The binding site on the bacterial regulatory protein RecX poses a problem of mixed chemistry. Its helices and a connecting loop set aromatic rings among polar and charged groups, so a binder must cover the rings while leaving their neighbours with hydrogen-bond partners or access to water.

The target sequence is: MRPIERKVYGKIKEKGISMDDVLEIIDSTSKQEMKKSFQDDCLFQSDKYFAKTIINSLLRSRLIKQEGNRFFKNEKKKEKE

The starting design, a 76-residue minibinder, is: QTIRFRVRPANGFSDRLRVVSVRKIGDFLYVVFIFNGRVYRYRRDVMNFSLEEHADLIKEILKNFGASDLMISYRQ

All structures and binding effects described here are computed, and none has been measured. Each round mutates the template, meaning the best design so far, and mutations carry forward only when the variant becomes the new template.

## Round 1: Arg44

Glutamate in place of the binder's Arg44 is predicted to destabilize the complex greatly. The arginine, on strand 4, lies against the target's Gln45 and Tyr49, whereas the variant has no reliable docked position. A shorter side chain of opposite charge probably suits this surface poorly.

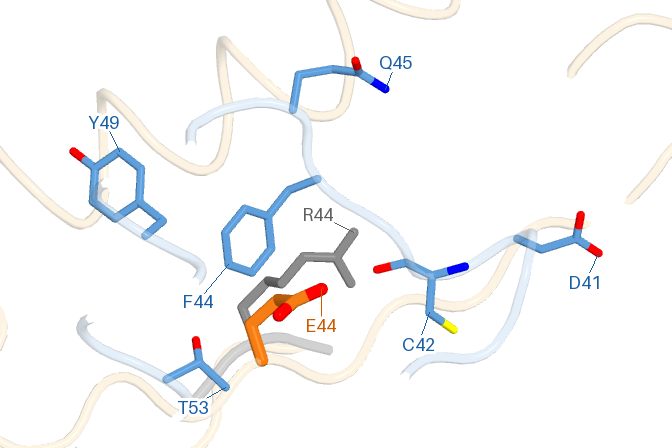
Glutamate (new, orange) in place of binder Arg44 (old, gray), with target residues including Asp41, Gln45 and Tyr49 in blue. Throughout, dashed lines are the polar contacts of just the one model drawn; the text follows the consensus of the predictions, so the two can differ.

## Round 2: Asp27

With tryptophan in place of Asp27, the predicted effect is negative. This binder loop residue forms a salt bridge with the target's Arg60. A neutral indole cannot supply that charge pairing, which may be why the binder's placement becomes uncertain.

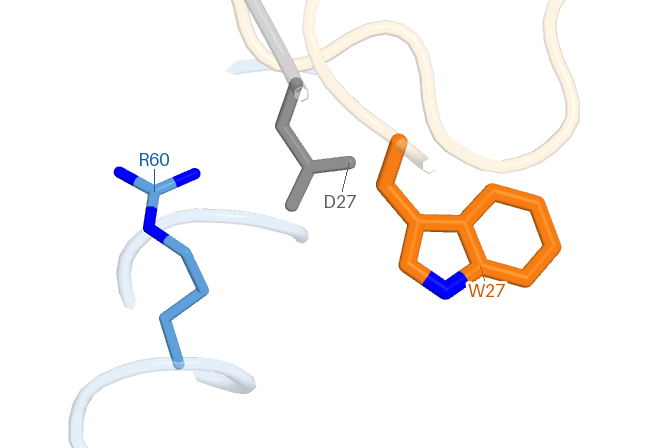
Tryptophan in place of binder Asp27, with target Arg60.

## Round 3: Pro9 and Arg44

Phenylalanine in place of Pro9, with glutamate in place of Arg44, comes out far behind in the prediction. Pro9, on the binder's first strand, has no steady target contact, and no clear binding mode emerges. The glutamate alone could explain this, given round 1.

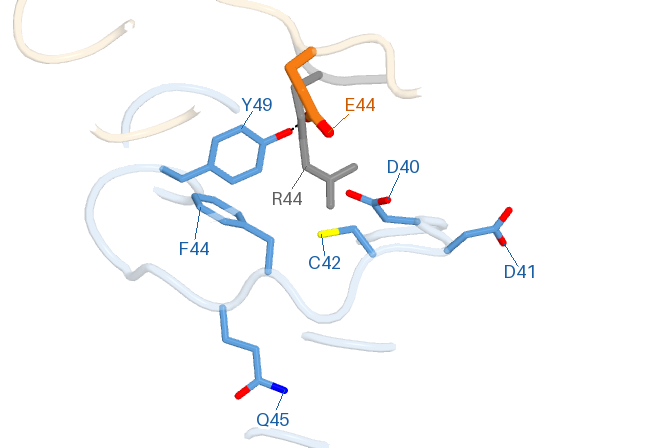
Glutamate in place of binder Arg44, with target Asp40, Asp41, Gln45 and Tyr49.

## Round 4: Met47 and Glu60

Tryptophan in place of Met47 and glutamine in place of Glu60 are together expected to enhance affinity, and both enter the template. In the binder's loop, Trp47 keeps the backbone hydrogen bond to target Asn56 and the packing against Asn56 and Arg60, though not Leu59. On helix 1, Gln60 retains only glutamate's hydrogen bond to the backbone of target Ser46.

Elsewhere, binder Asn48 gains a hydrogen bond to target Asn56, while binder Asp45 and Glu53 lose salt bridges to target Arg60 and Lys48, respectively. The broad indole may cover its partners better than methionine, but neither mutation can be credited alone.

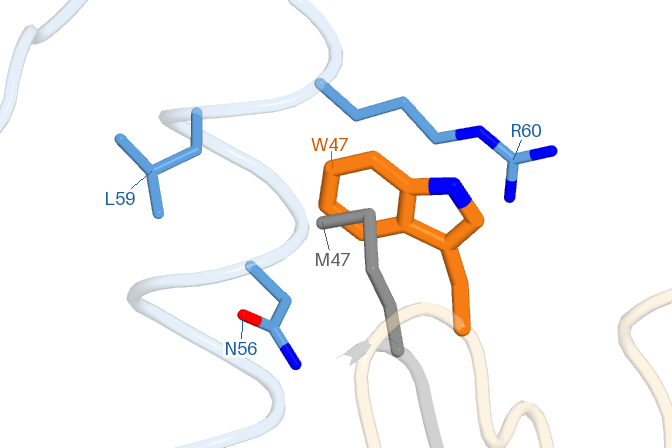
Tryptophan in place of binder Met47, with target Asn56, Leu59 and Arg60.

## Round 5: Asp45

A binder with glutamine in place of Asp45 is much less likely to bind, by the model. This strand 4 aspartate only grazes target Arg60 in the template, yet the variant cannot be placed with confidence. So slight a contact does not explain the loss.

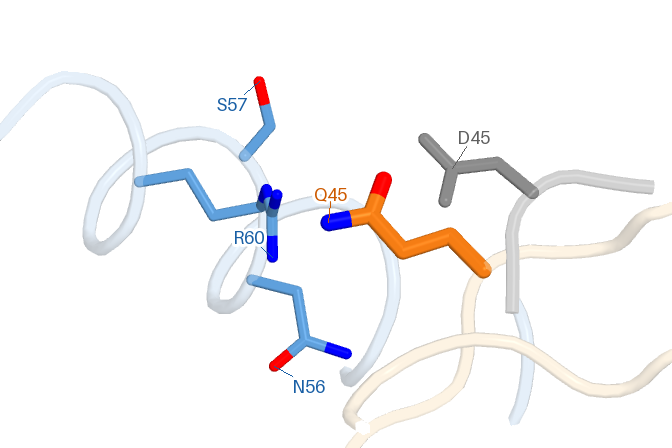
Glutamine in place of binder Asp45, with target Asn56, Ser57 and Arg60.

## Round 6: Asp45 and Trp47

For serine in place of Asp45 and glutamine in place of Trp47, the predicted effect is strongly negative. The binder gives up a negative charge near target Arg60 and the ring covering target Asn56 and Arg60, and its docking becomes unreliable. Either loss could be responsible.

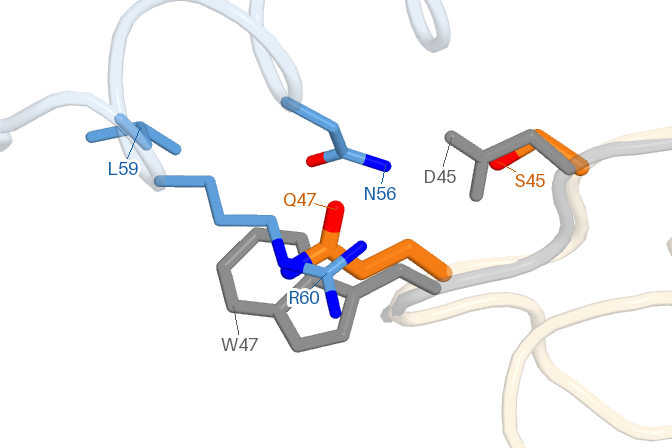
Serine in place of binder Asp45 and glutamine in place of Trp47, overlaid on the template's pose, with target Asn56, Leu59 and Arg60.

## Round 7: Phe49 and Glu53

Tyrosine in place of Phe49, with proline in place of Glu53, is expected to reduce affinity sharply. In the template, the loop residue Phe49 rests on target Tyr49 and Lys52, and Glu53 of helix 1 forms a salt bridge with that lysine. The variant finds no convincing position. Proline removes the charge and may distort the helix, although the tyrosine could also contribute.

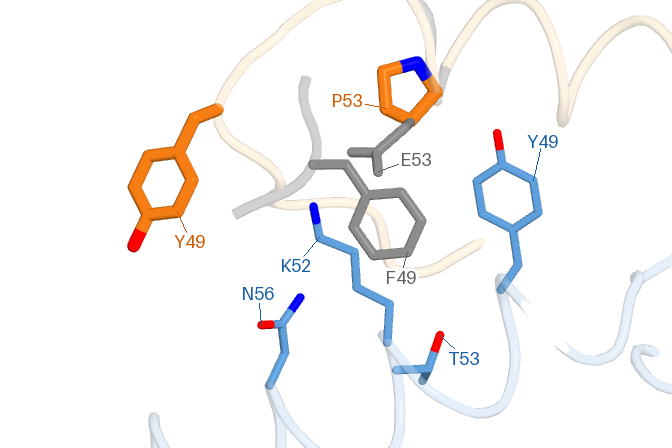
Tyrosine in place of binder Phe49 and proline in place of Glu53, overlaid on the template's pose, with target Tyr49 and Lys52.

## Round 8: Trp47

Tyrosine in place of Trp47 comes out behind in the prediction. It keeps the same contacts with target Asn56 and Arg60, and binder Asp45 regains its salt bridge to Arg60, but binder Asn48 loses its hydrogen bond to Asn56. The larger indole may hold the loop in a better position for that bond.

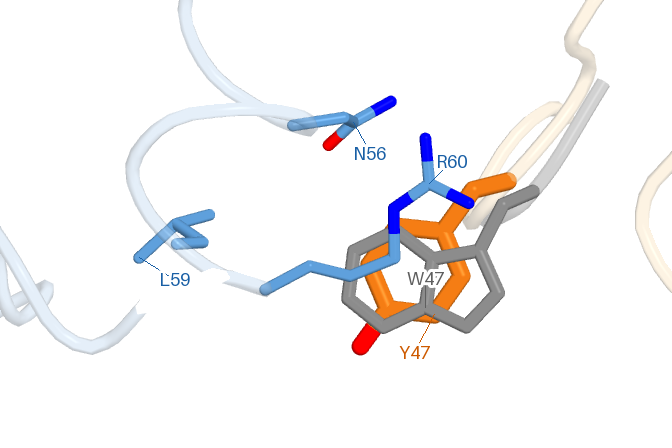
Tyrosine in place of binder Trp47, with target Asn56, Leu59 and Arg60.

## Round 9: Phe49 and Gln60

Lysine in place of Phe49 and serine in place of Gln60 are predicted to destabilize the complex severely. No dependable arrangement remains. The lysine would bring like charge toward target Lys52, and serine may be too short to reach the backbone of target Ser46.

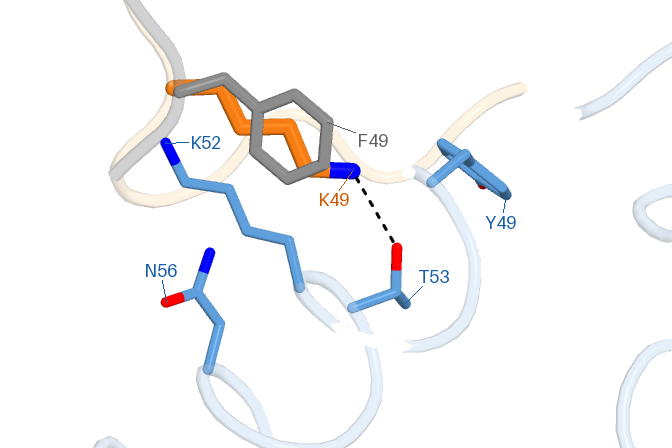
Lysine in place of binder Phe49, with target Tyr49 and Lys52.

## Round 10: Trp47 and Asn64

With leucine in place of Trp47 and glutamate in place of Asn64, the design is far less likely to bind, by the model. Its placement is uncertain. Leucine offers target Asn56 and Arg60 less surface, and the helix 1 glutamate puts a charge where asparagine meets target Phe44. Both are plausible costs.

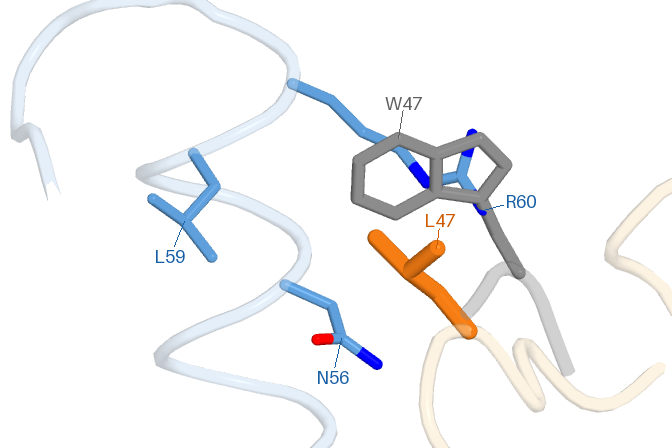
Leucine in place of binder Trp47, with target Asn56, Leu59 and Arg60.

## Round 11: Tyr40 and Asn64

Glutamate in place of Tyr40 and histidine in place of Asn64 are predicted to stabilize the complex, and the pair joins the template. Binder position 40, on strand 4, has no steady target contact before or after. His64 lies against target Phe44, as asparagine does. Ring-on-ring packing may help, but an indirect contribution from Glu40 cannot be excluded.

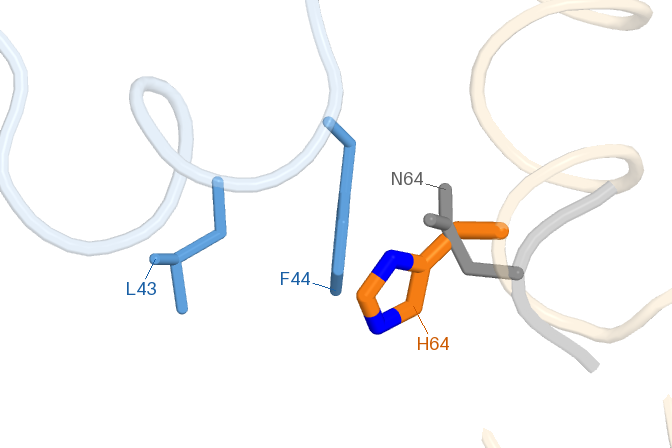
Histidine in place of binder Asn64, with target Leu43 and Phe44.

## Round 12: Leu57 and Gln60

Arginine in place of Leu57, with tyrosine in place of Gln60, has a strongly negative predicted effect. The helix 1 arginine still touches target Tyr49, but adds charge to a hydrophobic contact. Binder Tyr60 spreads over target Phe44, Gln45 and Ser46, exchanging hydrogen bonds to Ser46 for bonding to the Gln45 backbone. The wider contact apparently fails to offset the added charge or the lost bonds.

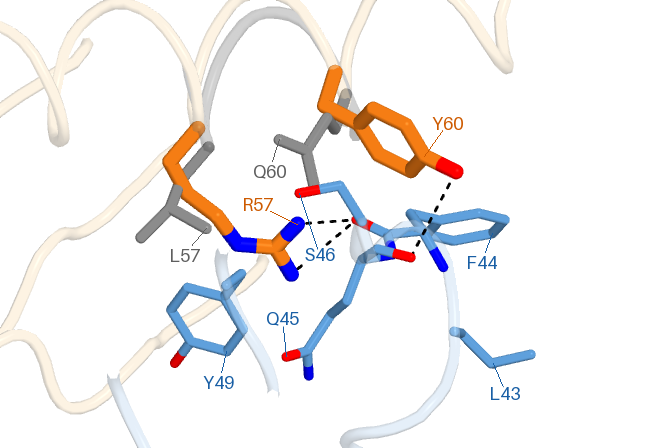
Arginine in place of binder Leu57 and tyrosine in place of Gln60, with target Phe44, Gln45, Ser46 and Tyr49.

## Round 13: Trp47 and Phe49

Lysine in place of both Trp47 and Phe49 is expected to reduce affinity greatly. The template's rings cover target Tyr49, Lys52, Asn56, Leu59 and Arg60, and the variant has no well-defined binding mode. Lost packing and repulsion from this basic patch are likely causes.

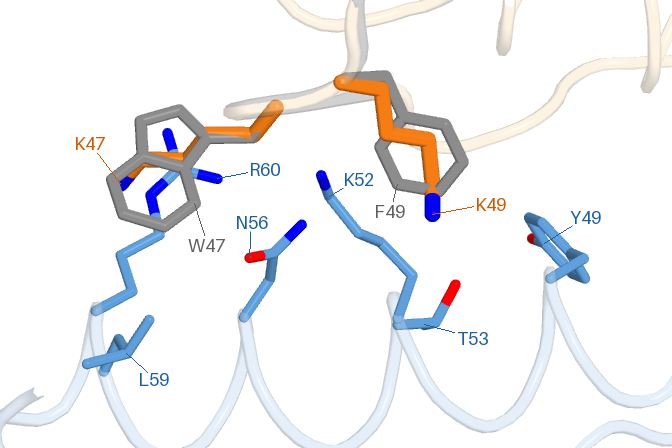
Lysine in place of binder Trp47 and Phe49, overlaid on the template's pose, with target Tyr49, Lys52, Asn56 and Arg60.

## Round 14: Asn48 and His64

Aspartate in place of Asn48, with isoleucine in place of His64, comes out far behind in the prediction. In the binder's loop, Asp48 keeps the backbone hydrogen bond to target Lys52 but loses the bond to target Asn56, while binder Asp45 regains its salt bridge to target Arg60. This exchange echoes round 8, suggesting that the Asn56 bond matters. Binder Ile64 still meets target Phe44, though losing the ring may also count.

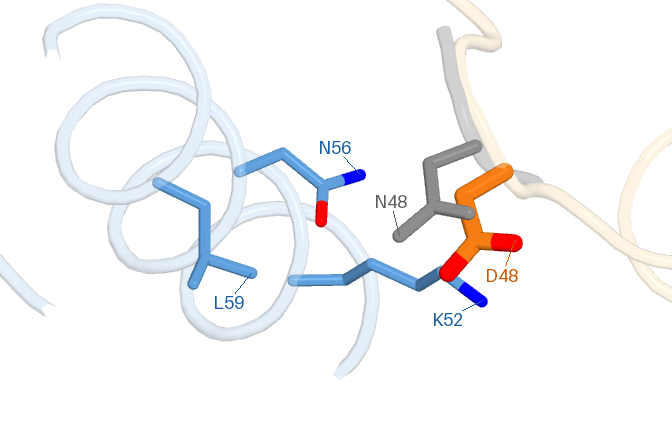
Aspartate in place of binder Asn48, with target Lys52, Asn56 and Leu59.

## Round 15: Phe49 and Gln60

Tyrosine in place of Phe49 and histidine in place of Gln60 make the design much less likely to bind, by the model. The tyrosine preserves packing with target Tyr49 and Lys52. The histidine touches target Gln45 and Ser46 but lacks glutamine's hydrogen bonds to the serine. That loss is a plausible cause, though the tyrosine, also present in round 7, may share responsibility.

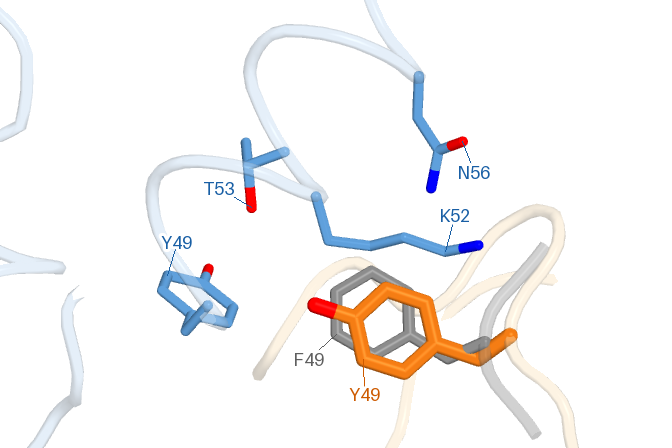
Tyrosine in place of binder Phe49, with target Tyr49, Lys52, Thr53 and Asn56.

## Round 16: Asp45 and Glu53

With glutamate in place of Asp45 and threonine in place of Glu53, the predicted effect is large and negative. The aspartate only brushes target Tyr49, Thr53 and Arg60, whereas binder Glu53 pairs with target Lys52. The variant docks unreliably, perhaps because threonine forfeits that salt bridge or because position 45 needs a short acid.

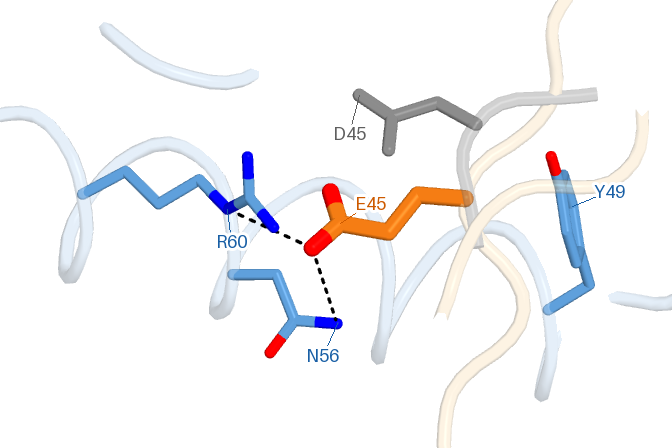
Glutamate in place of binder Asp45, with target Tyr49, Asn56 and Arg60.

## Round 17: Leu57

Valine in place of Leu57 comes out ahead in the prediction and passes into the template. Both side chains contact target Tyr49, and binder Trp47 loses a contact it had acquired with target Leu59. The contacts do not explain the gain, though a smaller hydrophobic group may let the helix settle more comfortably.

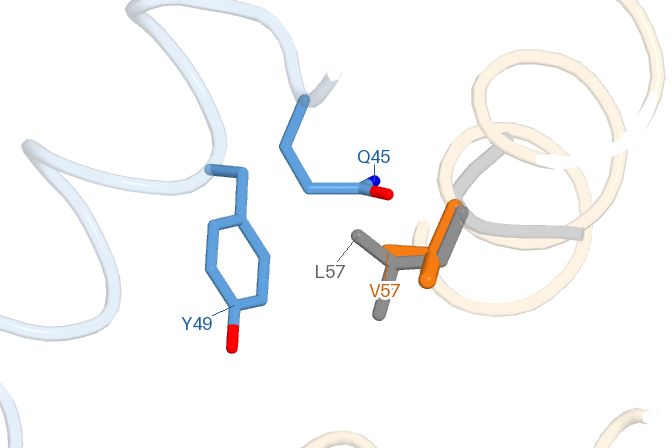
Valine in place of binder Leu57, with target Gln45 and Tyr49.

## Round 18: Asp27 and Arg44

Phenylalanine in place of Asp27 and aspartate in place of Arg44 are predicted to destabilize the complex greatly. Phenylalanine loses the salt bridge to target Arg60 and makes no steady contact. The new aspartate still bonds to target Gln45 and touches Tyr49, but lacks arginine's hydrogen bond to the target's Asp41 backbone and its packing against Cys42 and Gln45. Binder Gln60 also loses its hydrogen bonds to target Gln45 and Ser46, suggesting that the disturbance spreads.

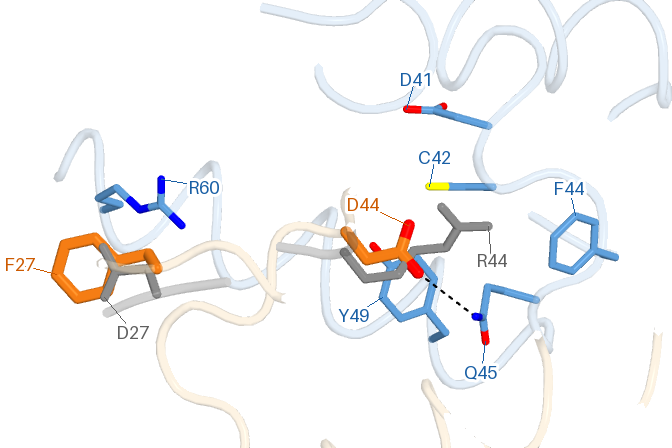
Phenylalanine in place of binder Asp27 and aspartate in place of Arg44, with target Asp41, Cys42, Gln45, Tyr49 and Arg60.

## What the target asks of a binder

The best design overall is the template from round 17, which carries Glu40, Trp47, Val57, Gln60 and His64 and comes out far ahead of the start in the prediction.

Its sequence is: QTIRFRVRPANGFSDRLRVVSVRKIGDFLYVVFIFNGRVERYRRDVWNFSLEEHADVIKQILKHFGASDLMISYRQ

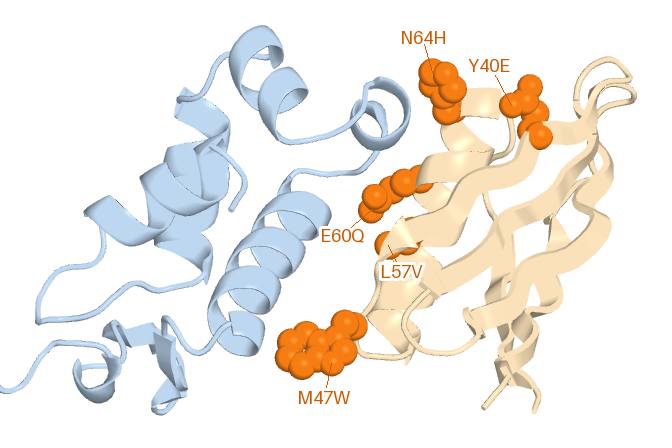
The final complex, with the target pale blue, the binder pale orange and side chains that differ from the start as orange spheres.

Against the target's Lys52, Asn56 and Arg60, the predictions favor a binder loop with a broad indole at 47, a hydrogen-bonding amide at 48 and a phenyl ring at 49, supported by salt bridges from Asp27 and Glu53. They also favor keeping binder Asp45, despite its sparse contacts.

Against the target's stretch from Asp41 to Tyr49, they favor a long arginine at binder position 44, a compact hydrophobic residue at 57 and a side chain at 60, such as glutamine, that hydrogen-bonds to target Ser46. The binder's Tyr42, Ile61 and His64 cover target Phe44.

The predictions disfavor acids at binder position 44, bulky aromatics at 27 and smaller replacements for Trp47. On the less direct evidence of paired mutations, they also disfavor lysines in the aromatic loop, loss of the acid at 53 and rings at 60.